# Antibody Fv variants against a eukaryotic acyl carrier protein

Target, acyl carrier protein: MLRSFAGRVGLLARLRPAAEAAGRDTGACAAVSGWRLFSTSFVDKKEAADRIIEVVKNFDKVDPAKVEASSHFARDLGLDSLDTTEVVMAIEEEFGIEIPDAEADKIQTVSDAIEFISTTPGAK

Starting Fv, numbered sequentially along each chain: VH: QITLKESGPTLVKPTQTLTLTCTVSGFSLTSYRVHWIRQPPGKALEWLGVILGGDPTYYNAAFMSRLTITKDNSKNQVVLTMNNMDPVDTATYYCARHISGEIAFAYWGQGTLVTVSS VL: DIQMTQSPSSLSASVGDRVTITCKASQDIKDRLAWYQQKPGKAPKLLIYDASSRHTGVPDRFSGSGYGTDFTFTISSLQPEDIATYFCQQQKSTPKTFGQGTKLEIK

Backbone model:
Amino acid sequence: MLRSFAGRVGLLARLRPAAEAAGRDTGACAAVSGWRLFSTSFVDKKEAADRIIEVVKNFDKVDPAKVEASSHFARDLGLDSLDTTEVVMAIEEEFGIEIPDAEADKIQTVSDAIEFISTTPGAK
Amino acid sequence: QITLKESGPTLVKPTQTLTLTCTVSGFSLTSYRVHWIRQPPGKALEWLGVILGGDPTYYNAAFMSRLTITKDNSKNQVVLTMNNMDPVDTATYYCARHISGEIAFAYWGQGTLVTVSS
Amino acid sequence: DIQMTQSPSSLSASVGDRVTITCKASQDIKDRLAWYQQKPGKAPKLLIYDASSRHTGVPDRFSGSGYGTDFTFTISSLQPEDIATYFCQQQKSTPKTFGQGTKLEIK
Repeated sequence: MLRSFAGRVGLLARLRPAAEAAGRDTGACAAVSGWRLFSTSFVDKKEAADRIIEVVKNFDKVDPAKVEASSHFARDLGLDSLDTTEVVMAIEEEFGIEIPDAEADKIQTVSDAIEFISTTPGAK
Repeated sequence: QITLKESGPTLVKPTQTLTLTCTVSGFSLTSYRVHWIRQPPGKALEWLGVILGGDPTYYNAAFMSRLTITKDNSKNQVVLTMNNMDPVDTATYYCARHISGEIAFAYWGQGTLVTVSS
Repeated sequence: DIQMTQSPSSLSASVGDRVTITCKASQDIKDRLAWYQQKPGKAPKLLIYDASSRHTGVPDRFSGSGYGTDFTFTISSLQPEDIATYFCQQQKSTPKTFGQGTKLEIK
């Protein structure tokens, strides 16, 4: 126990502690490096769900009664690919971010959007 | 290094069609959106539209009937086409990109002034 | 469309002065506001986004604040290189709209 930890203190010790800086801990522990750590908060999963469901319910072509976390944009809500892109853009506006297009393509259900937003740093 | 550069004609006659090309470097057009924004002399910037990495486009309703944005991913080019140009369309035209993951325009081309006159 | 109104339209100040520019949105945009600097013949340069977040490389003398409809941009100690036009942009909804700008000059 003593030897293995001390034997690696040279180069590797400066990398291990940063792993404890989960998104919930709002310290400045990696600010010295100049990258963006701990200044970014996450939207709670329940809050993300509530706000996303409201955005989707307010979309013109969507029947609000059909909207729930499991709803598929195409199969359940009847949206074509252009409509789905517009809903995703409305979600971006709600949370003040731009979803990378590769990630946006994976969002096909309301729960996909909830998961993405709740795990995205900088969503507001 | 991320760069954008506008090119095309600087003088267009009324009723003609404007075609501008934005050539990008340092990022893929399949991953990042490119916006077109113009600035009439001495006036506020006007957002024209955007083309997404998956090729959908969205336009400002004020220009929607005259405006087309297309791209060629292999050439790193985004093309603005605006029909039926009028002297009021005289402006500097920019292509721009957001910060990754944000909604603020950090990357701009140098701009190209397009004058519409007889 | 959300209208953005800046004041003043122009302003003269001395090196070292504190400069304040305001921007008002026609409806609630939360903190979804950016500030840009534009020098003659140049593209805009992003200074502040999300009302108060300084873009990378932007000096500490530039700051922003506000929420809802009323926003403030401040230069804490004006420098000679800060001569430019400054303008706001709402980031809330499409179409993105911009203030008309504030021209800043050195006395």

All structures and outcomes here are model predictions, not experimental measurements.

1. Heavy-chain R33P is predicted to be strongly deleterious. In the starting template, heavy-chain Arg33 of CDR-H1 forms salt bridges with target Glu92 and Asp101, rests against Glu98 and hydrogen-bonds to the Ile99 backbone. Proline offers neither charge nor a hydrogen-bond donor, which may explain why the variant cannot be placed reliably on the target.

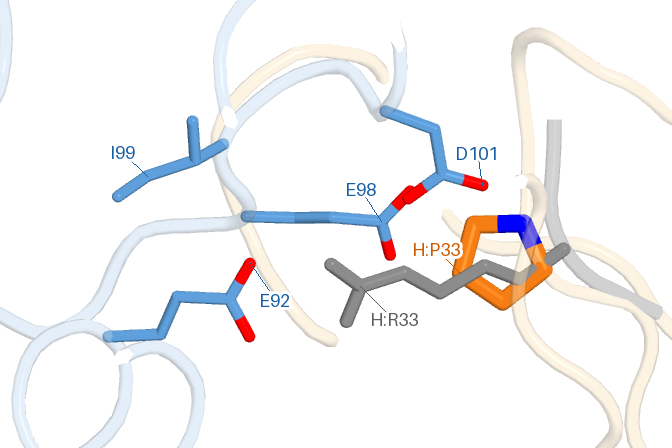
Heavy-chain R33P, overlaid on the template's pose, with the old side chain gray, the new one orange, and target Glu92, Glu98, Ile99 and Asp101 blue. Dashes in these pictures mark polar contacts in a single prediction; the discussion ignores those that don't recur across predictions.

2. Heavy-chain I103L is a predicted gain. Isoleucine at this CDR-H3 position lies against target Gly96 and Ile97; leucine keeps both contacts and also reaches Glu98 as the pose shifts. Moving the branch point away from the backbone probably fits this stretch better. The variant becomes the template.

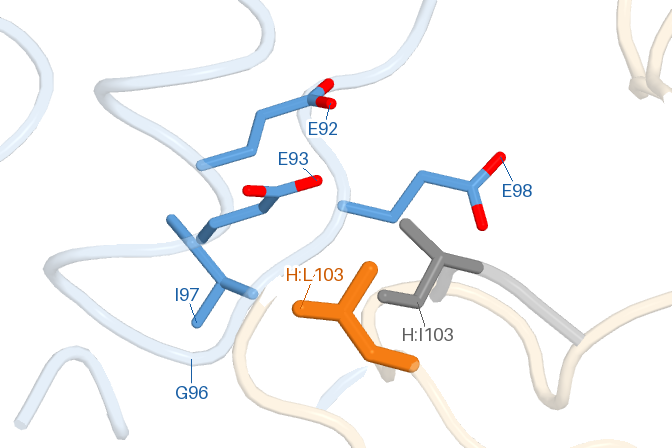
Heavy-chain I103L beside target Gly96, Ile97 and Glu98.

3. Light-chain R32S is inferior by the score. The CDR-L1 arginine, although near the like charge of target Arg51, hydrogen-bonds to the Glu94 backbone and contacts Gly96. Serine only grazes target Lys124. In the shifted pose, light-chain Asp31 gains a salt bridge to that lysine, but heavy-chain Glu102 loses its own, and light-chain Lys96 parts from target Glu93. Arginine's reach appears to outweigh the nearby repulsion.

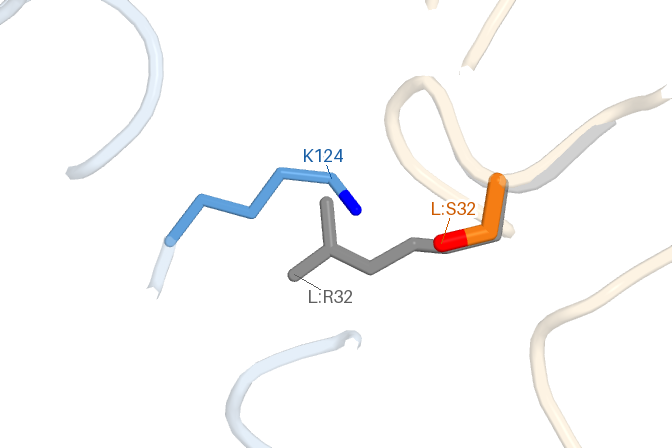
Light-chain R32S near target Lys124, with the template overlaid on the new pose.

4. With heavy-chain G101D, the Fv is predicted to bind more weakly. The backbone hydrogen bond between this CDR-H3 position and target Glu98 survives a shift in pose, so the contacts do not explain the loss. The loop may simply accommodate glycine more easily than a residue with a side chain.

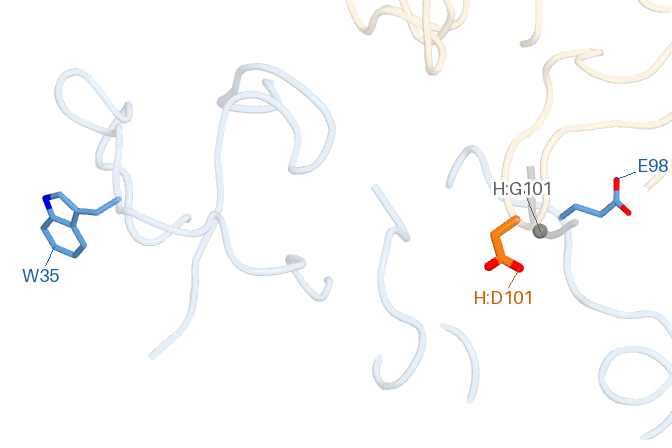
Heavy-chain G101D with target Trp35 and Glu98.

5. Heavy-chain L52E/G53K brings a large predicted loss. In the template's CDR-H2, Leu52 sits against target Met89, and the heavy-chain Gly53 backbone hydrogen-bonds to target Asp101. The variant has no dependable pose. Placing a charge on a hydrophobic contact and crowding a glycine site are both plausible causes, but their effects cannot be separated.

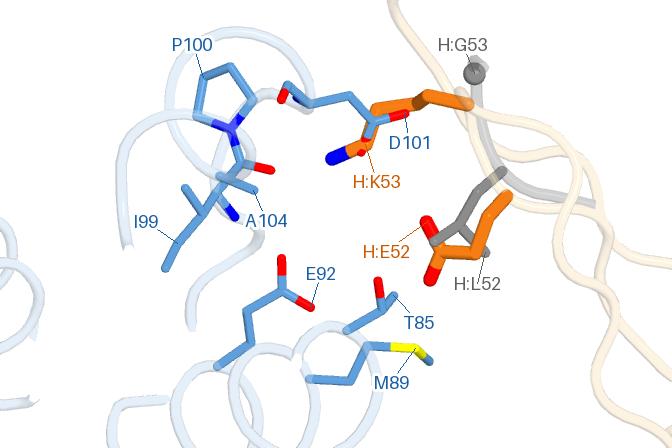
Heavy-chain L52E/G53K, overlaid on the template's pose, near target Met89, Glu92 and Asp101.

6. Heavy-chain G101K/light-chain K30R is predicted to be deleterious. Heavy-chain Lys101 only brushes target Gly96 and Lys124, and the backbone bond to Glu98 passes to heavy-chain Ser100. Heavy-chain Glu102 loses its salt bridge to target Lys124, and heavy-chain Leu103 leaves target Ile97. Light-chain Arg30, still near target Arg51, keeps the Glu94 salt bridge and adds a hydrogen bond to that residue's backbone. The lost contacts cluster in CDR-H3, though neither mutation is isolated.

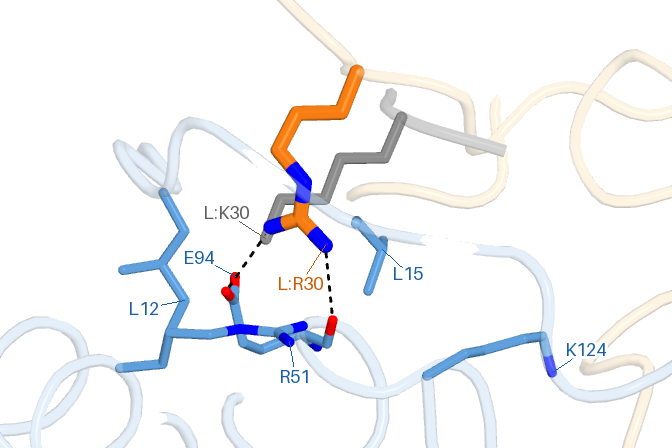
Light-chain K30R with target Arg51, Glu94 and Lys124.

7. Heavy-chain H98Y is predicted to be neutral. The CDR-H3 histidine both lies against target Glu98 and hydrogen-bonds to it; tyrosine keeps only the packing, in a different pose. The hydrogen bond seems dispensable, and the template is unchanged.

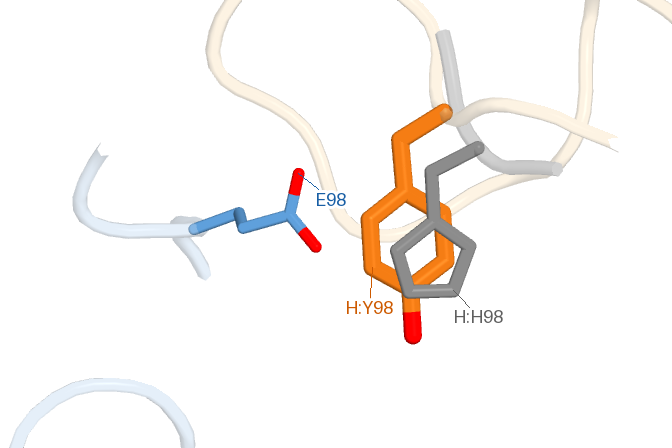
Heavy-chain H98Y beside target Glu98.

8. Heavy-chain P56G/H98L is far inferior by the score. Heavy-chain Pro56 in CDR-H2 lightly touches target Leu82, whereas glycine makes no lasting contact, and heavy-chain Leu98 scarcely reaches target Glu98. The pose shifts, and the heavy-chain Gly54 backbone gains a hydrogen bond to target Asp101. However, target Glu98 loses its backbone bond to heavy-chain Gly101, target Lys124 its salt bridge to heavy-chain Glu102, and target Gly96 its contact with light-chain Arg32. Removing proline may loosen the loop, but this pair alone cannot establish that.

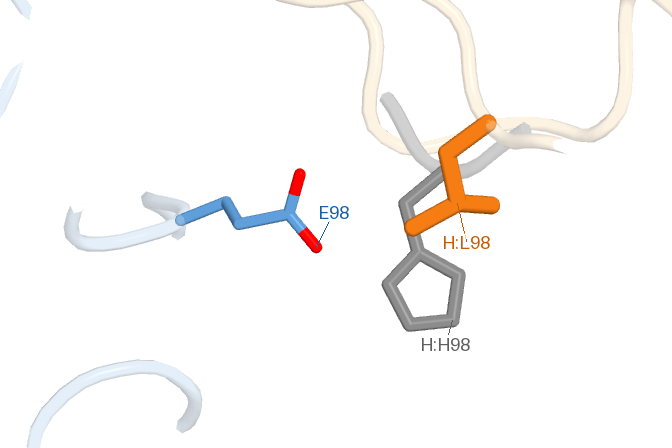
Heavy-chain H98L beside target Glu98.

9. Heavy-chain D55G/E102K is predicted to be beneficial. Neither aspartate nor glycine at CDR-H2 position 55 holds a steady target contact. In CDR-H3, lysine gives up the glutamate's salt bridge to target Lys124 and, despite that neighbouring positive charge, hydrogen-bonds to the Gly122 backbone. Target Lys124 now pairs with light-chain Asp31, while also lying near light-chain Arg32. Both mutations remove negative charge, which may suit this largely acidic site, and both enter the template without either earning separate credit.

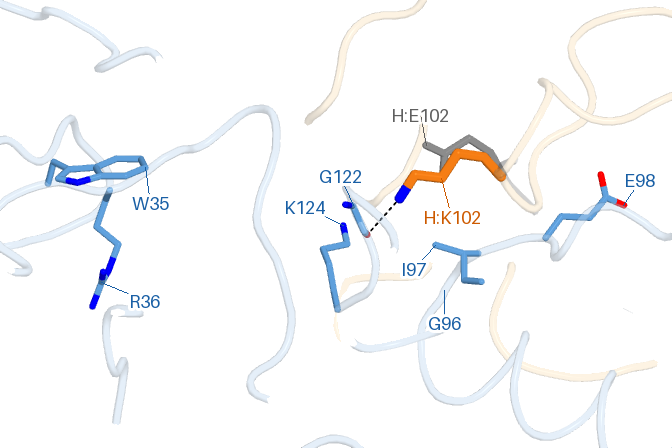
Heavy-chain E102K with target Glu98, Gly122 and Lys124.

10. Heavy-chain L103I/light-chain R32Q is predicted to bind much more weakly. Isoleucine retains target Ile97 but loses Gly96 and Glu98. Glutamine merely skims target Gly96 and Lys124, without arginine's hydrogen bonds to the Glu94 and Lys124 backbones. The pose shifts, and new contacts from light-chain Asp31 and Lys92 apparently do not compensate. Variants 2 and 3 suggest that both mutations contribute.

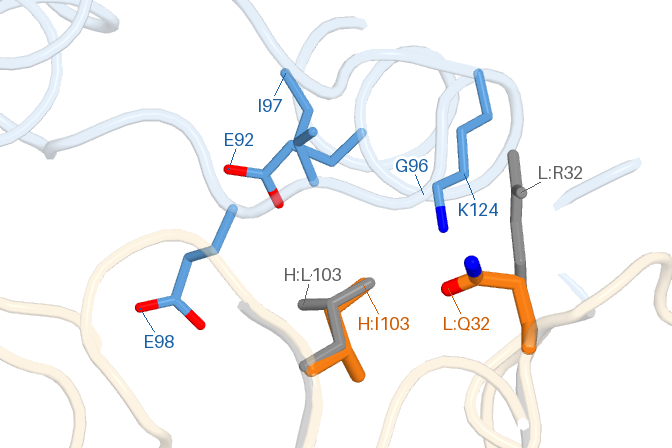
Heavy-chain L103I/light-chain R32Q near target Gly96, Ile97, Glu98 and Lys124, with the template overlaid on the new pose.

11. For heavy-chain R33E/Y58E, the predicted loss is large. In the template, heavy-chain Arg33 forms salt bridges with target Glu92, Glu98 and Asp101, while heavy-chain Tyr58 of CDR-H2 covers target Leu82, Thr85, Glu86 and Met89. No reliable pose emerges for the variant. Both new glutamates would face acidic residues, so repulsion is a likely cause.

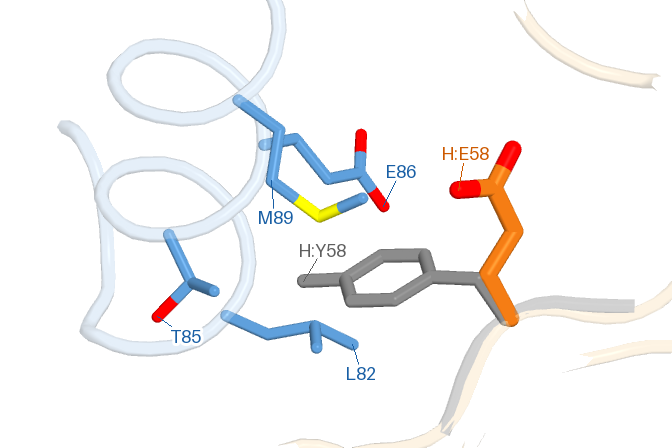
Heavy-chain Y58E, overlaid on the template's pose, with target Leu82, Thr85, Glu86 and Met89.

12. Heavy-chain H98L is about level with the template by the score. Leucine stays against target Glu98 without histidine's hydrogen bond, and heavy-chain Tyr58 loses touch with target Leu82. This tolerance suggests that the loss in variant 8 comes from P56G or from the combination, although the template has since changed. Histidine is retained.

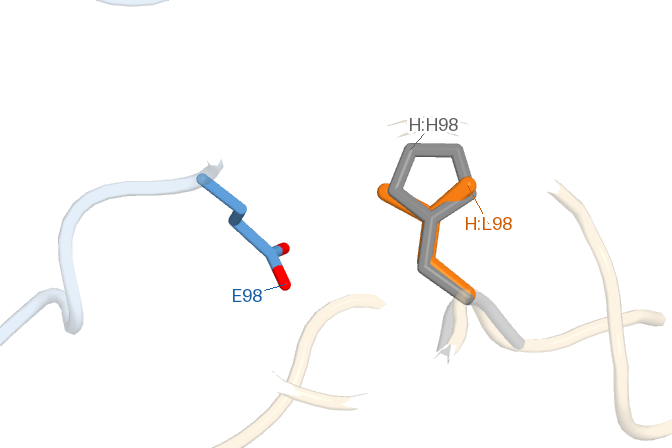
Heavy-chain H98L near target Glu98, with the template overlaid on the new pose.

13. Heavy-chain R33Y/G101T is predicted to be severely deleterious. Tyrosine cannot reproduce arginine's salt bridges to target Glu92, Glu98 and Asp101, and threonine adds a branched side chain where glycine bonds to the target Glu98 backbone. The pose is too uncertain to assign new contacts. Either mutation could be responsible, given the earlier losses involving both positions.

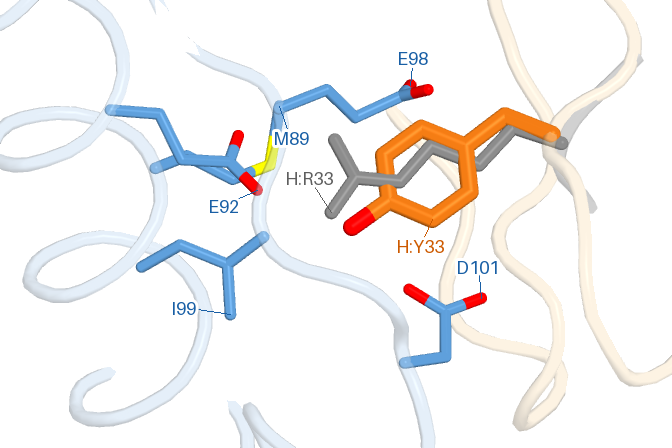
Heavy-chain R33Y, overlaid on the template's pose, with target Glu92, Glu98, Ile99 and Asp101.

14. With heavy-chain Y58R, the Fv is predicted to bind more tightly. Arginine gives up much of tyrosine's packing but stays on target Met89 and forms salt bridges with Glu86 and Glu93. The pose shifts, bringing heavy-chain Pro56 against target Leu82. A long aliphatic stem with a positive tip appears well matched to a methionine flanked by glutamates along a helix. The mutation is carried forward.

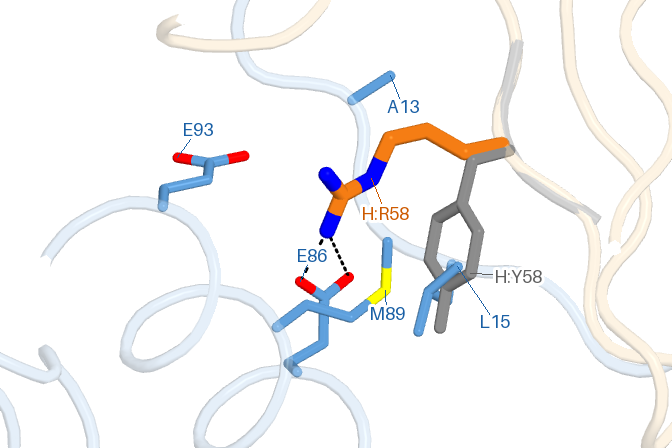
Heavy-chain Y58R near target Glu86, Met89 and Glu93, with the previous template overlaid on the new pose.

15. Heavy-chain T30V makes no appreciable predicted difference. The CDR-H1 threonine rests on target Asp25, whereas valine has only a glancing contact with Asp101. The Asp25 contact probably contributes little, and the template keeps threonine.

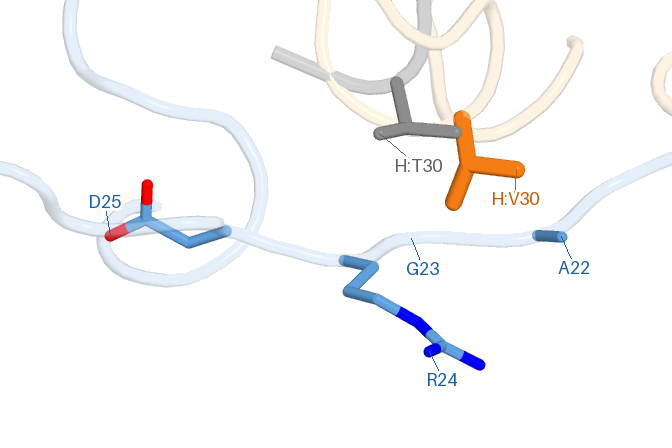
Heavy-chain T30V with target Ala22, Gly23, Arg24 and Asp25.

The best design is variant 14, which carries heavy-chain D55G/Y58R/E102K/I103L and an unchanged light chain. It is far superior to the start by the score, and its interface is predicted with confidence.

Final sequence: VH: QITLKESGPTLVKPTQTLTLTCTVSGFSLTSYRVHWIRQPPGKALEWLGVILGGGPTRYNAAFMSRLTITKDNSKNQVVLTMNNMDPVDTATYYCARHISGKLAFAYWGQGTLVTVSS VL: DIQMTQSPSSLSASVGDRVTITCKASQDIKDRLAWYQQKPGKAPKLLIYDASSRHTGVPDRFSGSGYGTDFTFTISSLQPEDIATYFCQQQKSTPKTFGQGTKLEIK

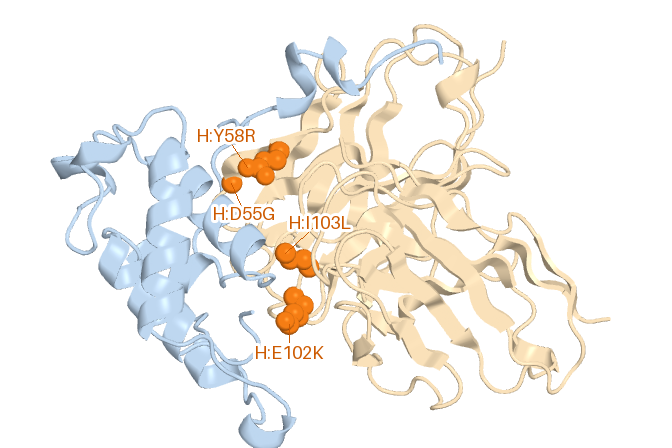
The whole final complex, with the target pale blue, the Fv pale orange and heavy-chain D55G/Y58R/E102K/I103L as orange spheres.

The predictions favor a binder that meets this target's acidic face with long, positive side chains. Heavy-chain Arg33 pairs with target Glu92, Glu98 and Asp101, and heavy-chain Arg58 with target Glu86 and Glu93. Hydrophobic packing complements these charges: heavy-chain Leu52 lies on target Leu15 and Met89, and leucine is preferred to isoleucine at heavy-chain 103, along target Gly96 to Glu98. Glycine is favored at heavy-chain 101 for its backbone pairing with target Glu98, and heavy-chain Gly55 and Lys102 are favored together over the original acids. Light-chain Arg32 reaches the target Glu94 backbone, while light-chain Asp31 and Asp50 supply negative charge where it has a partner, target Lys124.

The predictions argue against replacing heavy-chain Arg33, shortening light-chain Arg32, adding a side chain at heavy-chain 101 or introducing acids opposite the acidic face. Heavy-chain Leu52, Gly53 and Pro56 also seem best kept, though that evidence comes from paired mutations. Heavy-chain positions 30 and 98 tolerate the single mutations tried, with no predicted gain.